The target is a bacterial protein containing a DUF4160 domain, and the sequence used here may represent only one domain of it. Its binding site lies mainly on β-strands, with adjoining loops and a stretch of helix. The binder is an antibody Fv with heavy (HC) and light (LC) chains.

Target sequence: MFRIKGYRFYFLSNEESRMHIHIECEDGEAKFWIEPIVSLATYCRLKSHKLNEIQRIVEWKKDEIVKEWKKYFGKR

Starting design: VH: EVQLLESGGGLVQPGGSLRLSCAASGFTLSSYWMAWVRQAPGKGLEWVSLLTRFSGETYYADSVKGRFTISRDNSKNTLFLQMNRLRVEDTAVYFCVRLVFRGGFYGDLWGRGTLVTVSS VL: DIQMTQSPSTLSASVGDRVTMTCRASQTIDDYLAWYQQKPGKAPKLLIYQASKLESGIPSRFSGSGSGTEFTLTISSLQPDDVATYYCQQDYRLFTFGLGTKVEIK

The two are predicted to dock like this:
């Protein structure tokens, strides 16, 4: 989907109906829920300052993420 | 030094099962995204299954979903593909692939492949 | 799914020629594209990642360019060792490979 500051933000599948986005970087990974509010779903090996930075990016890009989710996986 | 070695291919009848193994050496398998990619005779490449690093989430191509299961045994540094209800169209060489993260995921290490033939 | 279209399907050239092949995505994939080389009876080998970045150990005569939907692999001076089939692969959403371009020496 896009890259910012060494983070890759991407979709894998829509097996979970709740809108979400995956994040990968050299150190670890995370998943964030997009609705009803942006919130951390899971993470591995990321420190809190990185998780906070990722959350701010997801919030900043929320409209783009919603648009791309609906484009690839249909309406939600 | 660093290699992947597939095994477990062979001839099987439609509806049958096979389990492919991929032994990794020279690196820790769970530190990388791992994939199975197949190539039918004389055809191109098709991704089959994906296992994420760290968390070990699994993903499948629609053509194999519900029939194939990717897994790993970290104590043996080995990746597996359990293939059930095999069909003729599953006939292919199956490659084990290590995916390196470089802003995206790319197959920087491939095994030599193992042939699966599904035939009546 | 994101479709990857490679052209030409077969390309014949002489040793020393500049060789160019293309890969087109059915939608924008930004720069999430790799090129692989596969020789007969062998596994694919990564050449280019992120559309244009050369993998370690790959000769500098290989280069990649493009972004969005149009991508090019160039061999600046074709060598006999470059006889192979070349695949592009997107990783923008899961993975899709092109059907390949077979390169031959005439």

Numbering is sequential along each chain. Residues marked HC or LC belong to the binder, and unmarked residues to the target. All structures and binding changes come from a computational model rather than from measurement. Each step modifies the template, the best design so far, and is compared with it.

## Step 1: HC 33 and 53, LC 32 and 91

The changes are HC W33→Y, HC R53→K, LC Y32→N and LC D91→S. HC W33 packs against Y10, L12 and E24, while HC R53 forms a salt bridge with E24. LC Y32 rests on R3 and R8, and LC D91 pairs with R8.

The predicted outcome is a large loss of binding, with no reliable placement on the target. Weakened pairing with E24 and R8 could contribute, but the changes cannot be separated.

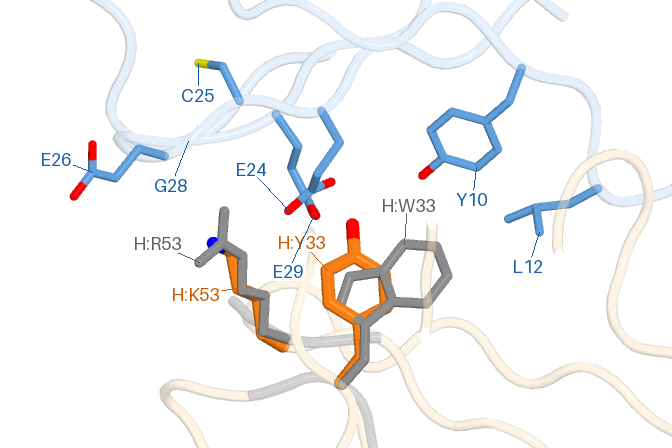
HC W33→Y and HC R53→K overlaid on the template's pose near Y10, L12 and E24, with old side chains gray, new ones orange and target residues blue. Here and below, any dashes link polar atoms that lie close in one sampled model; a bond that most other predictions lack is treated as absent in the text.

## Step 2: HC 54

HC F54→M replaces a CDR-H2 ring that lies against G28, E29, C44 and R45.

The variant is predicted to be a much weaker binder, and its position is unresolved. Methionine is also hydrophobic, so this patch probably needs the flat, rigid ring itself.

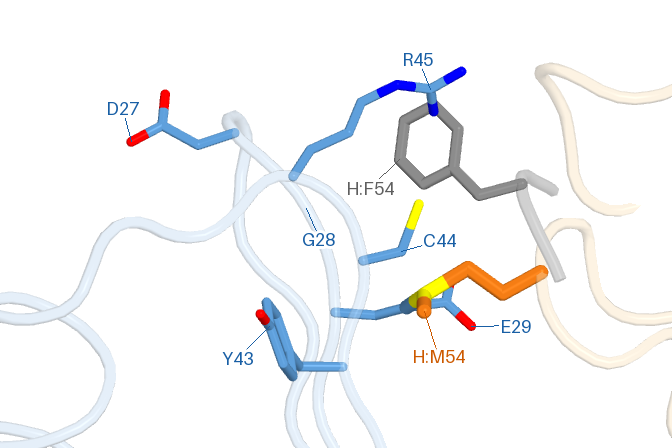
HC F54→M beside G28, E29, C44 and R45.

## Step 3: HC 55 and 104, LC 30 and 91

This step combines HC S55→D, HC G104→K, LC D30→G and LC D91→R. HC S55 hydrogen-bonds to E29 and LC D91 pairs with R8. HC G104 grazes R8, and LC D30 grazes M1.

According to the model, binding falls sharply and no dependable pose emerges. Repulsion is a plausible cause, since an acid is introduced near E29 and bases near R8.

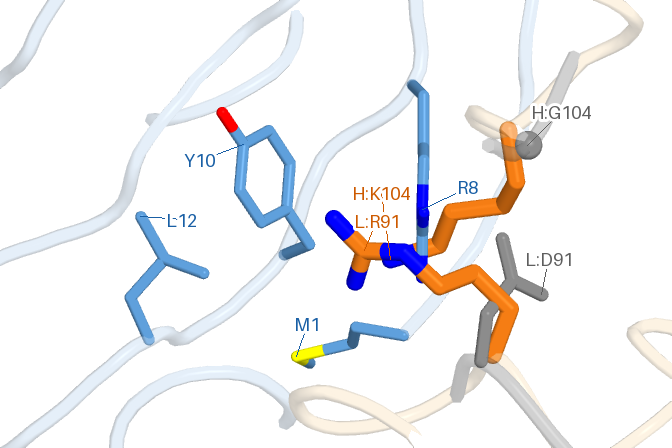
HC G104→K and LC D91→R overlaid on the template's pose near M1, R8, Y10 and L12.

## Step 4: HC 54 and 105, LC 32 and 92

The changes are HC F54→L, HC F105→R, LC Y32→H and LC Y92→S. The original rings contact the G28/C44 patch, E24, R3/R8 and M1/Y72, respectively.

The sequence is predicted to bind far more loosely, without a settled orientation. It probably gives up too much aromatic packing, though no single change can be blamed.

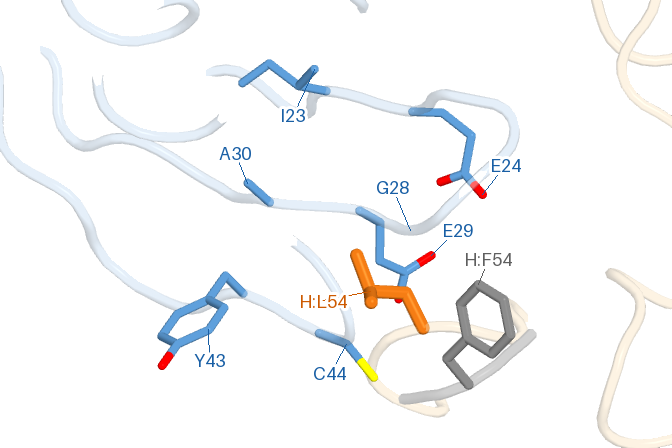
HC F54→L overlaid on the template's pose near G28, E29, Y43 and C44.

## Step 5: HC 55 and 59

HC S55→L and HC Y59→R alter CDR-H2, where the serine hydrogen-bonds to E29 and the tyrosine packs against L12 and S13.

The pair plausibly improves binding in the model, and the variant becomes the template. HC L55 packs against E29, T42 and Y43 and bonds to E29 through its backbone. HC R59 hydrogen-bonds to the L12 backbone, and HC W33 gains bonds to E24 and E29. Fuller coverage of the strands may explain the gain, which belongs to the pair jointly.

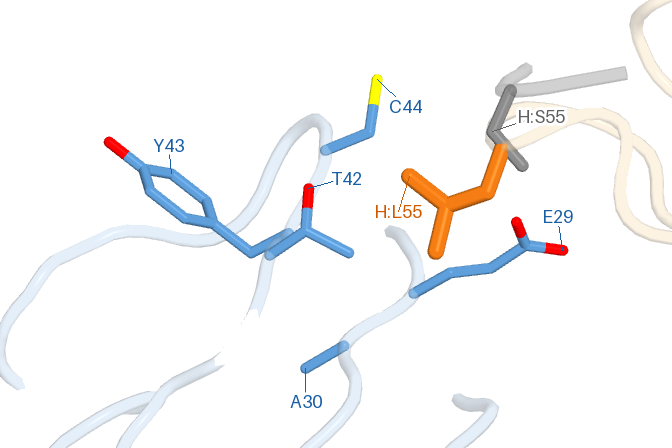
HC S55→L beside E29, T42, Y43 and C44.

## Step 6: HC 103

HC G103→P replaces a CDR-H3 glycine that only brushes R3 and R8 in this template.

In short, predicted binding is much worse. The proline packs against R3 and makes a backbone hydrogen bond to it, so the contacts do not explain the loss. The loop may need glycine's conformational freedom.

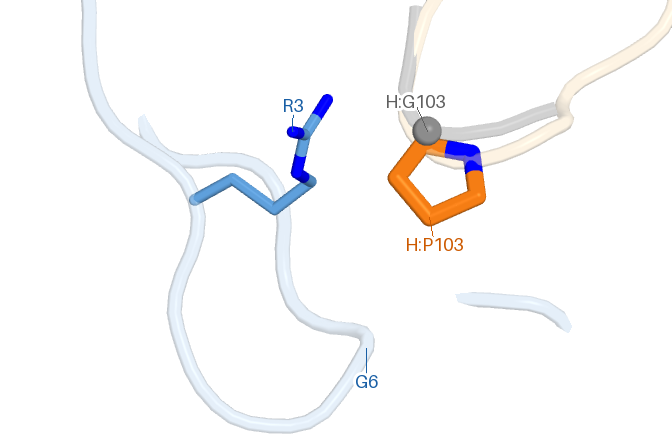
HC G103→P near R3 and G6.

## Step 7: HC 57, LC 32, 91 and 92

This step introduces HC E57→T, LC Y32→W, LC D91→Y and LC Y92→D. HC E57 forms a salt bridge with K31, and LC D91 with R8. LC Y32 contacts R3 and R8, while LC Y92 engages M1 and R8.

The computed outcome is a large loss of binding, leaving the complex poorly defined. Removal of the salt bridges and crowding by tryptophan are both possible causes.

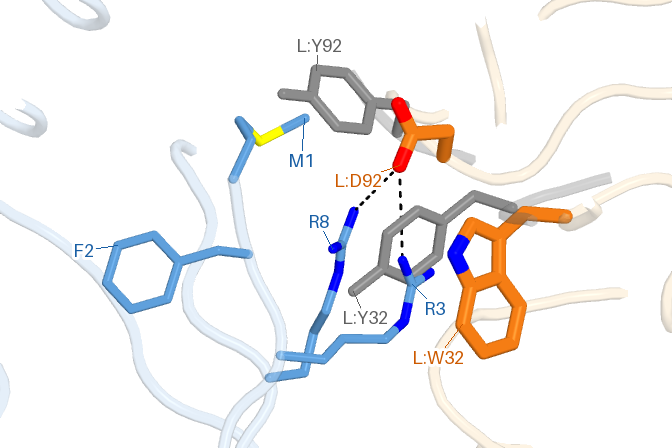
LC Y92→D and LC Y32→W beside M1, F2, R3 and R8.

## Step 8: HC 105, LC 50

The changes are HC F105→Y and LC Q50→D. The phenylalanine packs against E24, and the glutamine lies at the edge of contact with R3.

The variant is expected to be a far weaker binder and cannot be placed with confidence. The added hydroxyl may fit poorly near E24, but an effect of the new aspartate cannot be excluded.

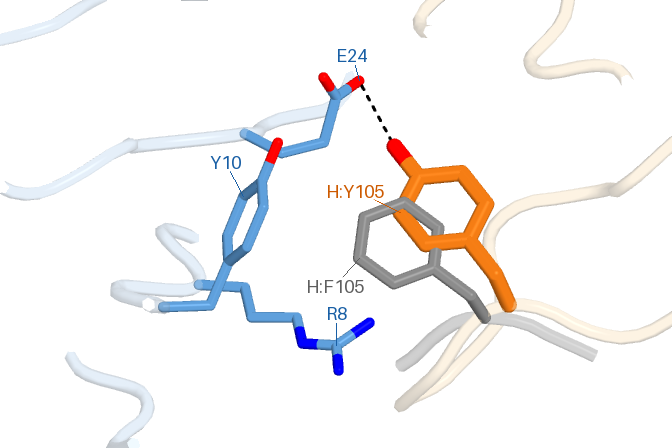
HC F105→Y near R8, Y10 and E24.

## Step 9: HC 54, LC 31

HC F54→N replaces the ring on G28, E29, C44 and R45, and LC D31→E lengthens the acid paired with R3.

According to the model, binding decreases greatly. HC N54 keeps a backbone bond to E29 but packs only against C44, and LC E31 has no lasting target contact. Either loss could matter, and the latter suggests that the R3 salt bridge depends on side-chain length as well as charge.

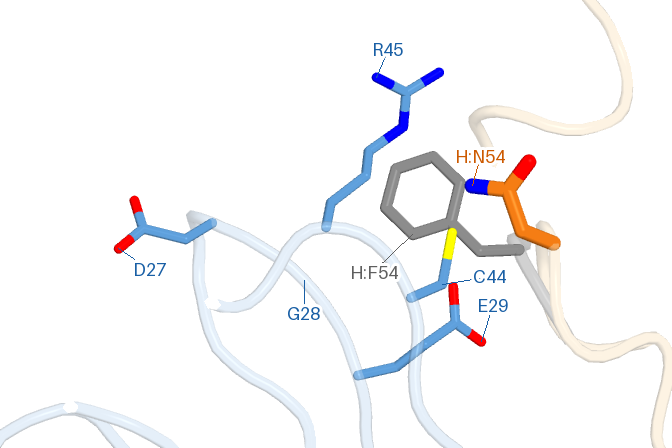
HC F54→N beside G28, E29, C44 and R45.

## Step 10: LC 32

LC Y32→F removes the hydroxyl from a CDR-L1 residue that packs against R3 and R8 and hydrogen-bonds to R3.

The sequence is predicted to bind more tightly and becomes the template. LC F32 loses the hydrogen bonding but extends its packing to F2, and HC F105 gains contact with Y10. The ring appears to matter more than the hydroxyl, perhaps because aromatic faces pack well against arginine while burying a polar group has a cost.

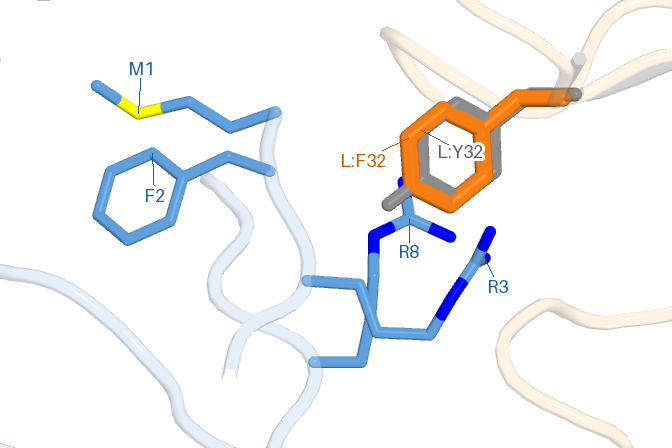
LC Y32→F beside F2, R3 and R8.

## Step 11: HC 59

HC R59→T shortens a residue that packs against L12 and hydrogen-bonds to its backbone.

The variant plausibly binds about as well in the model, and the template is retained. Threonine makes the same contacts, suggesting that arginine's length and charge are dispensable here.

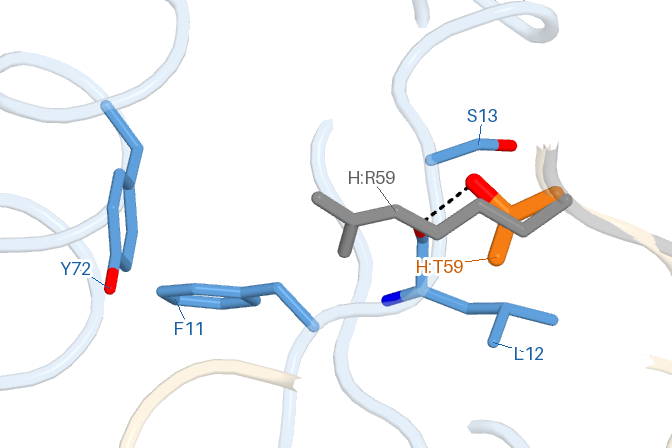
HC R59→T near F11, L12 and S13.

## Step 12: HC 107

HC G107→A adds a methyl group at a CDR-H3 position with no persistent target contact.

The predicted effect is neutral, and the change is not kept. Alanine also stays clear of the target, and the loop apparently accommodates it.

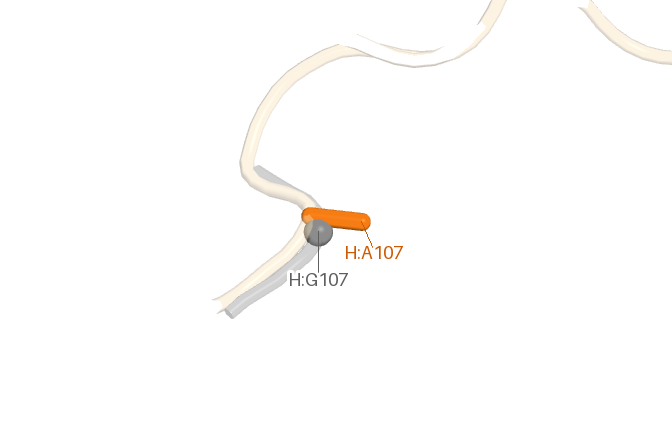
HC G107→A, with no target residue close enough to be drawn.

## Step 13: HC 103, LC 91

The changes are HC G103→Y and LC D91→Y. In this template the glycine backbone hydrogen-bonds to R3, and the aspartate pairs with R8.

The predicted outcome is a large loss of binding, with no credible pose. Added bulk in CDR-H3 and loss of the R8 salt bridge could each be responsible.

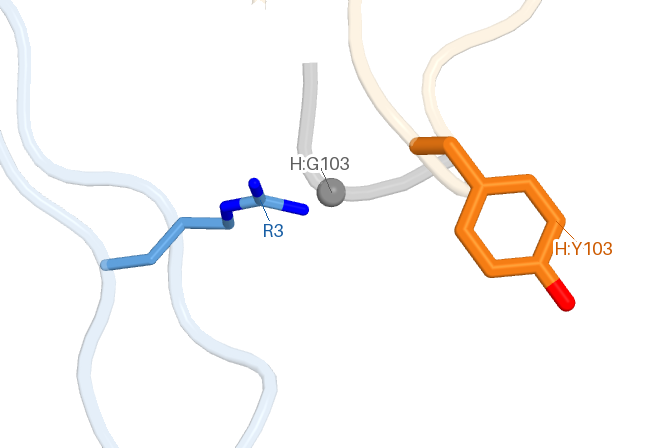
HC G103→Y near R3.

## Step 14: HC 29, 100 and 107, LC 93

This step combines HC L29→F, HC V100→T, HC G107→A and LC R93→Y. Of the original residues, only LC R93 consistently touches the target, at Y72.

The variant is predicted to be the stronger binder and becomes the template, carrying all four changes. LC Y93 packs against F11 and Y72 and hydrogen-bonds to E68, while HC E57 gains packing on L12 and H22. The altered HC residues remain out of contact. The tyrosine offers the most direct explanation, but it is not tested alone, and indirect effects on loop shape are possible.

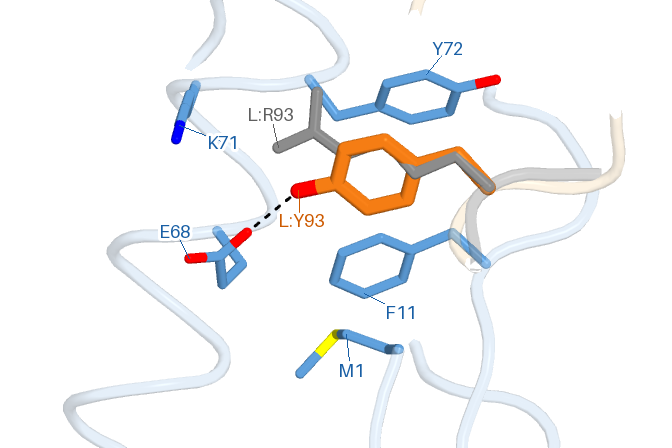
LC R93→Y beside F11, E68 and Y72.

## Step 15: LC 30

LC D30→E lengthens a CDR-L1 acid that only skims M1.

According to the model, binding is essentially unaffected, so the template stands. Glutamate lightly touches M1 and F2, probably too peripherally to matter.

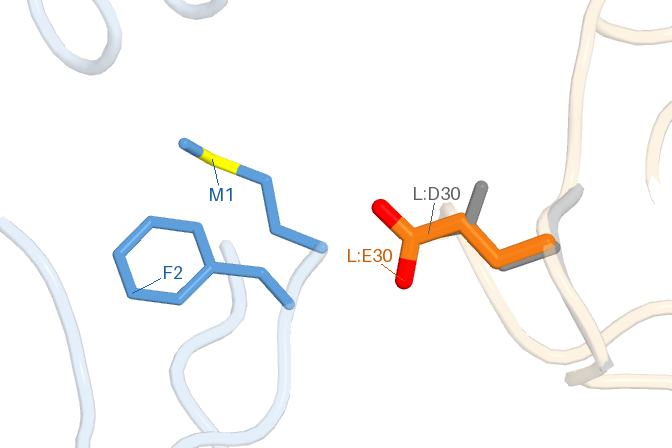
LC D30→E near M1 and F2.

## Step 16: HC 33 and 57

The changes are HC W33→Y and HC E57→G. The tryptophan packs against Y10 and E24 and hydrogen-bonds to E24 and E29. The glutamate lies against L12 and H22 and pairs with K31.

The sequence is predicted to bind more loosely and is set aside. HC Y33 retains the hydrogen bonds but bonds to Y10 instead of packing against it, and HC G57 only brushes L12. Reduced packing and the missing K31 salt bridge probably outweigh contacts gained elsewhere.

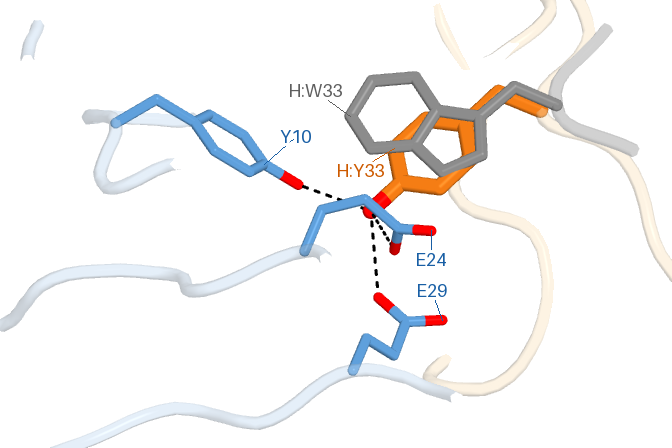
HC W33→Y beside Y10, E24 and E29.

## Step 17: HC 53, LC 32

HC R53→I replaces an arginine that pairs with E24 and bonds to the backbones of C25 and E26. LC F32→Y restores the hydroxyl on the ring contacting F2, R3 and R8.

The model indicates much worse binding and gives no trustworthy pose. Earlier templates accommodate LC Y32, so suspicion falls on the loss of arginine's polar contacts, although that change is not isolated.

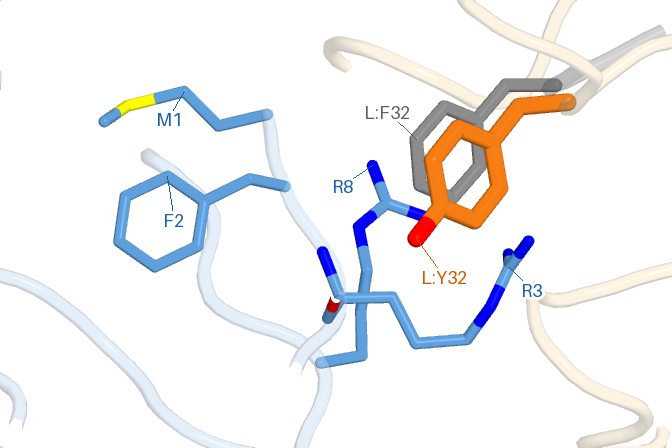
LC F32→Y overlaid on the template's pose near F2, R3 and R8.

## Final design and site preferences

The best design is the step 14 variant, which carries HC L29→F, HC S55→L, HC Y59→R, HC V100→T, HC G107→A, LC Y32→F and LC R93→Y. It is predicted to bind far better than the starting design, with a confidently modelled interface.

Final sequence: VH: EVQLLESGGGLVQPGGSLRLSCAASGFTFSSYWMAWVRQAPGKGLEWVSLLTRFLGETRYADSVKGRFTISRDNSKNTLFLQMNRLRVEDTAVYFCVRLTFRGGFYADLWGRGTLVTVSS VL: DIQMTQSPSTLSASVGDRVTMTCRASQTIDDFLAWYQQKPGKAPKLLIYQASKLESGIPSRFSGSGSGTEFTLTISSLQPDDVATYYCQQDYYLFTFGLGTKVEIK

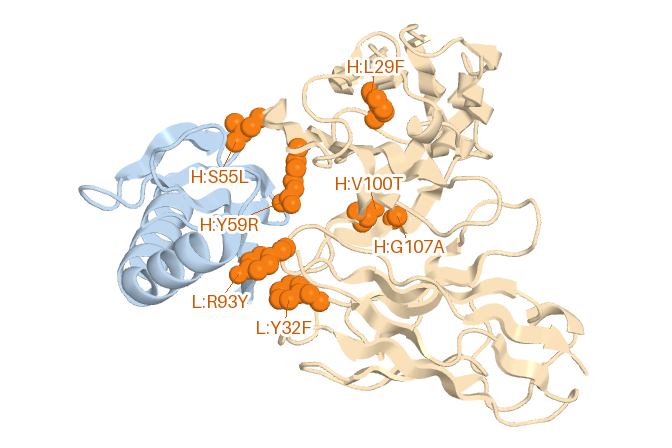
The final complex, with the target pale blue, the binder pale orange and side chains that differ from the start shown as orange spheres.

The predictions favor aromatic packing supported by well-placed opposite charges. The clearest preferences, from single changes, are phenylalanine at HC 54 against G28, E29, C44 and R45, phenylalanine over tyrosine at LC 32 against F2, R3 and R8, and glycine over proline at HC 103.

Combined changes support leucine at HC 55 against T42 and Y43, and tyrosine at LC 93 against F11 and Y72. They also favor retaining HC W33, HC F105 and LC Y92, along with the salt bridges from HC R53 to E24, HC E57 to K31, LC D31 to R3 and LC D91 to R8. HC F101 packs against R8, E24 and C25 but is untested. HC 59, HC 107 and LC 30 tolerate the alternatives tried.

The predictions argue against replacing interface rings with non-aromatic side chains, stiffening or enlarging HC 103, and removing or reversing the charges that face R8 and E24.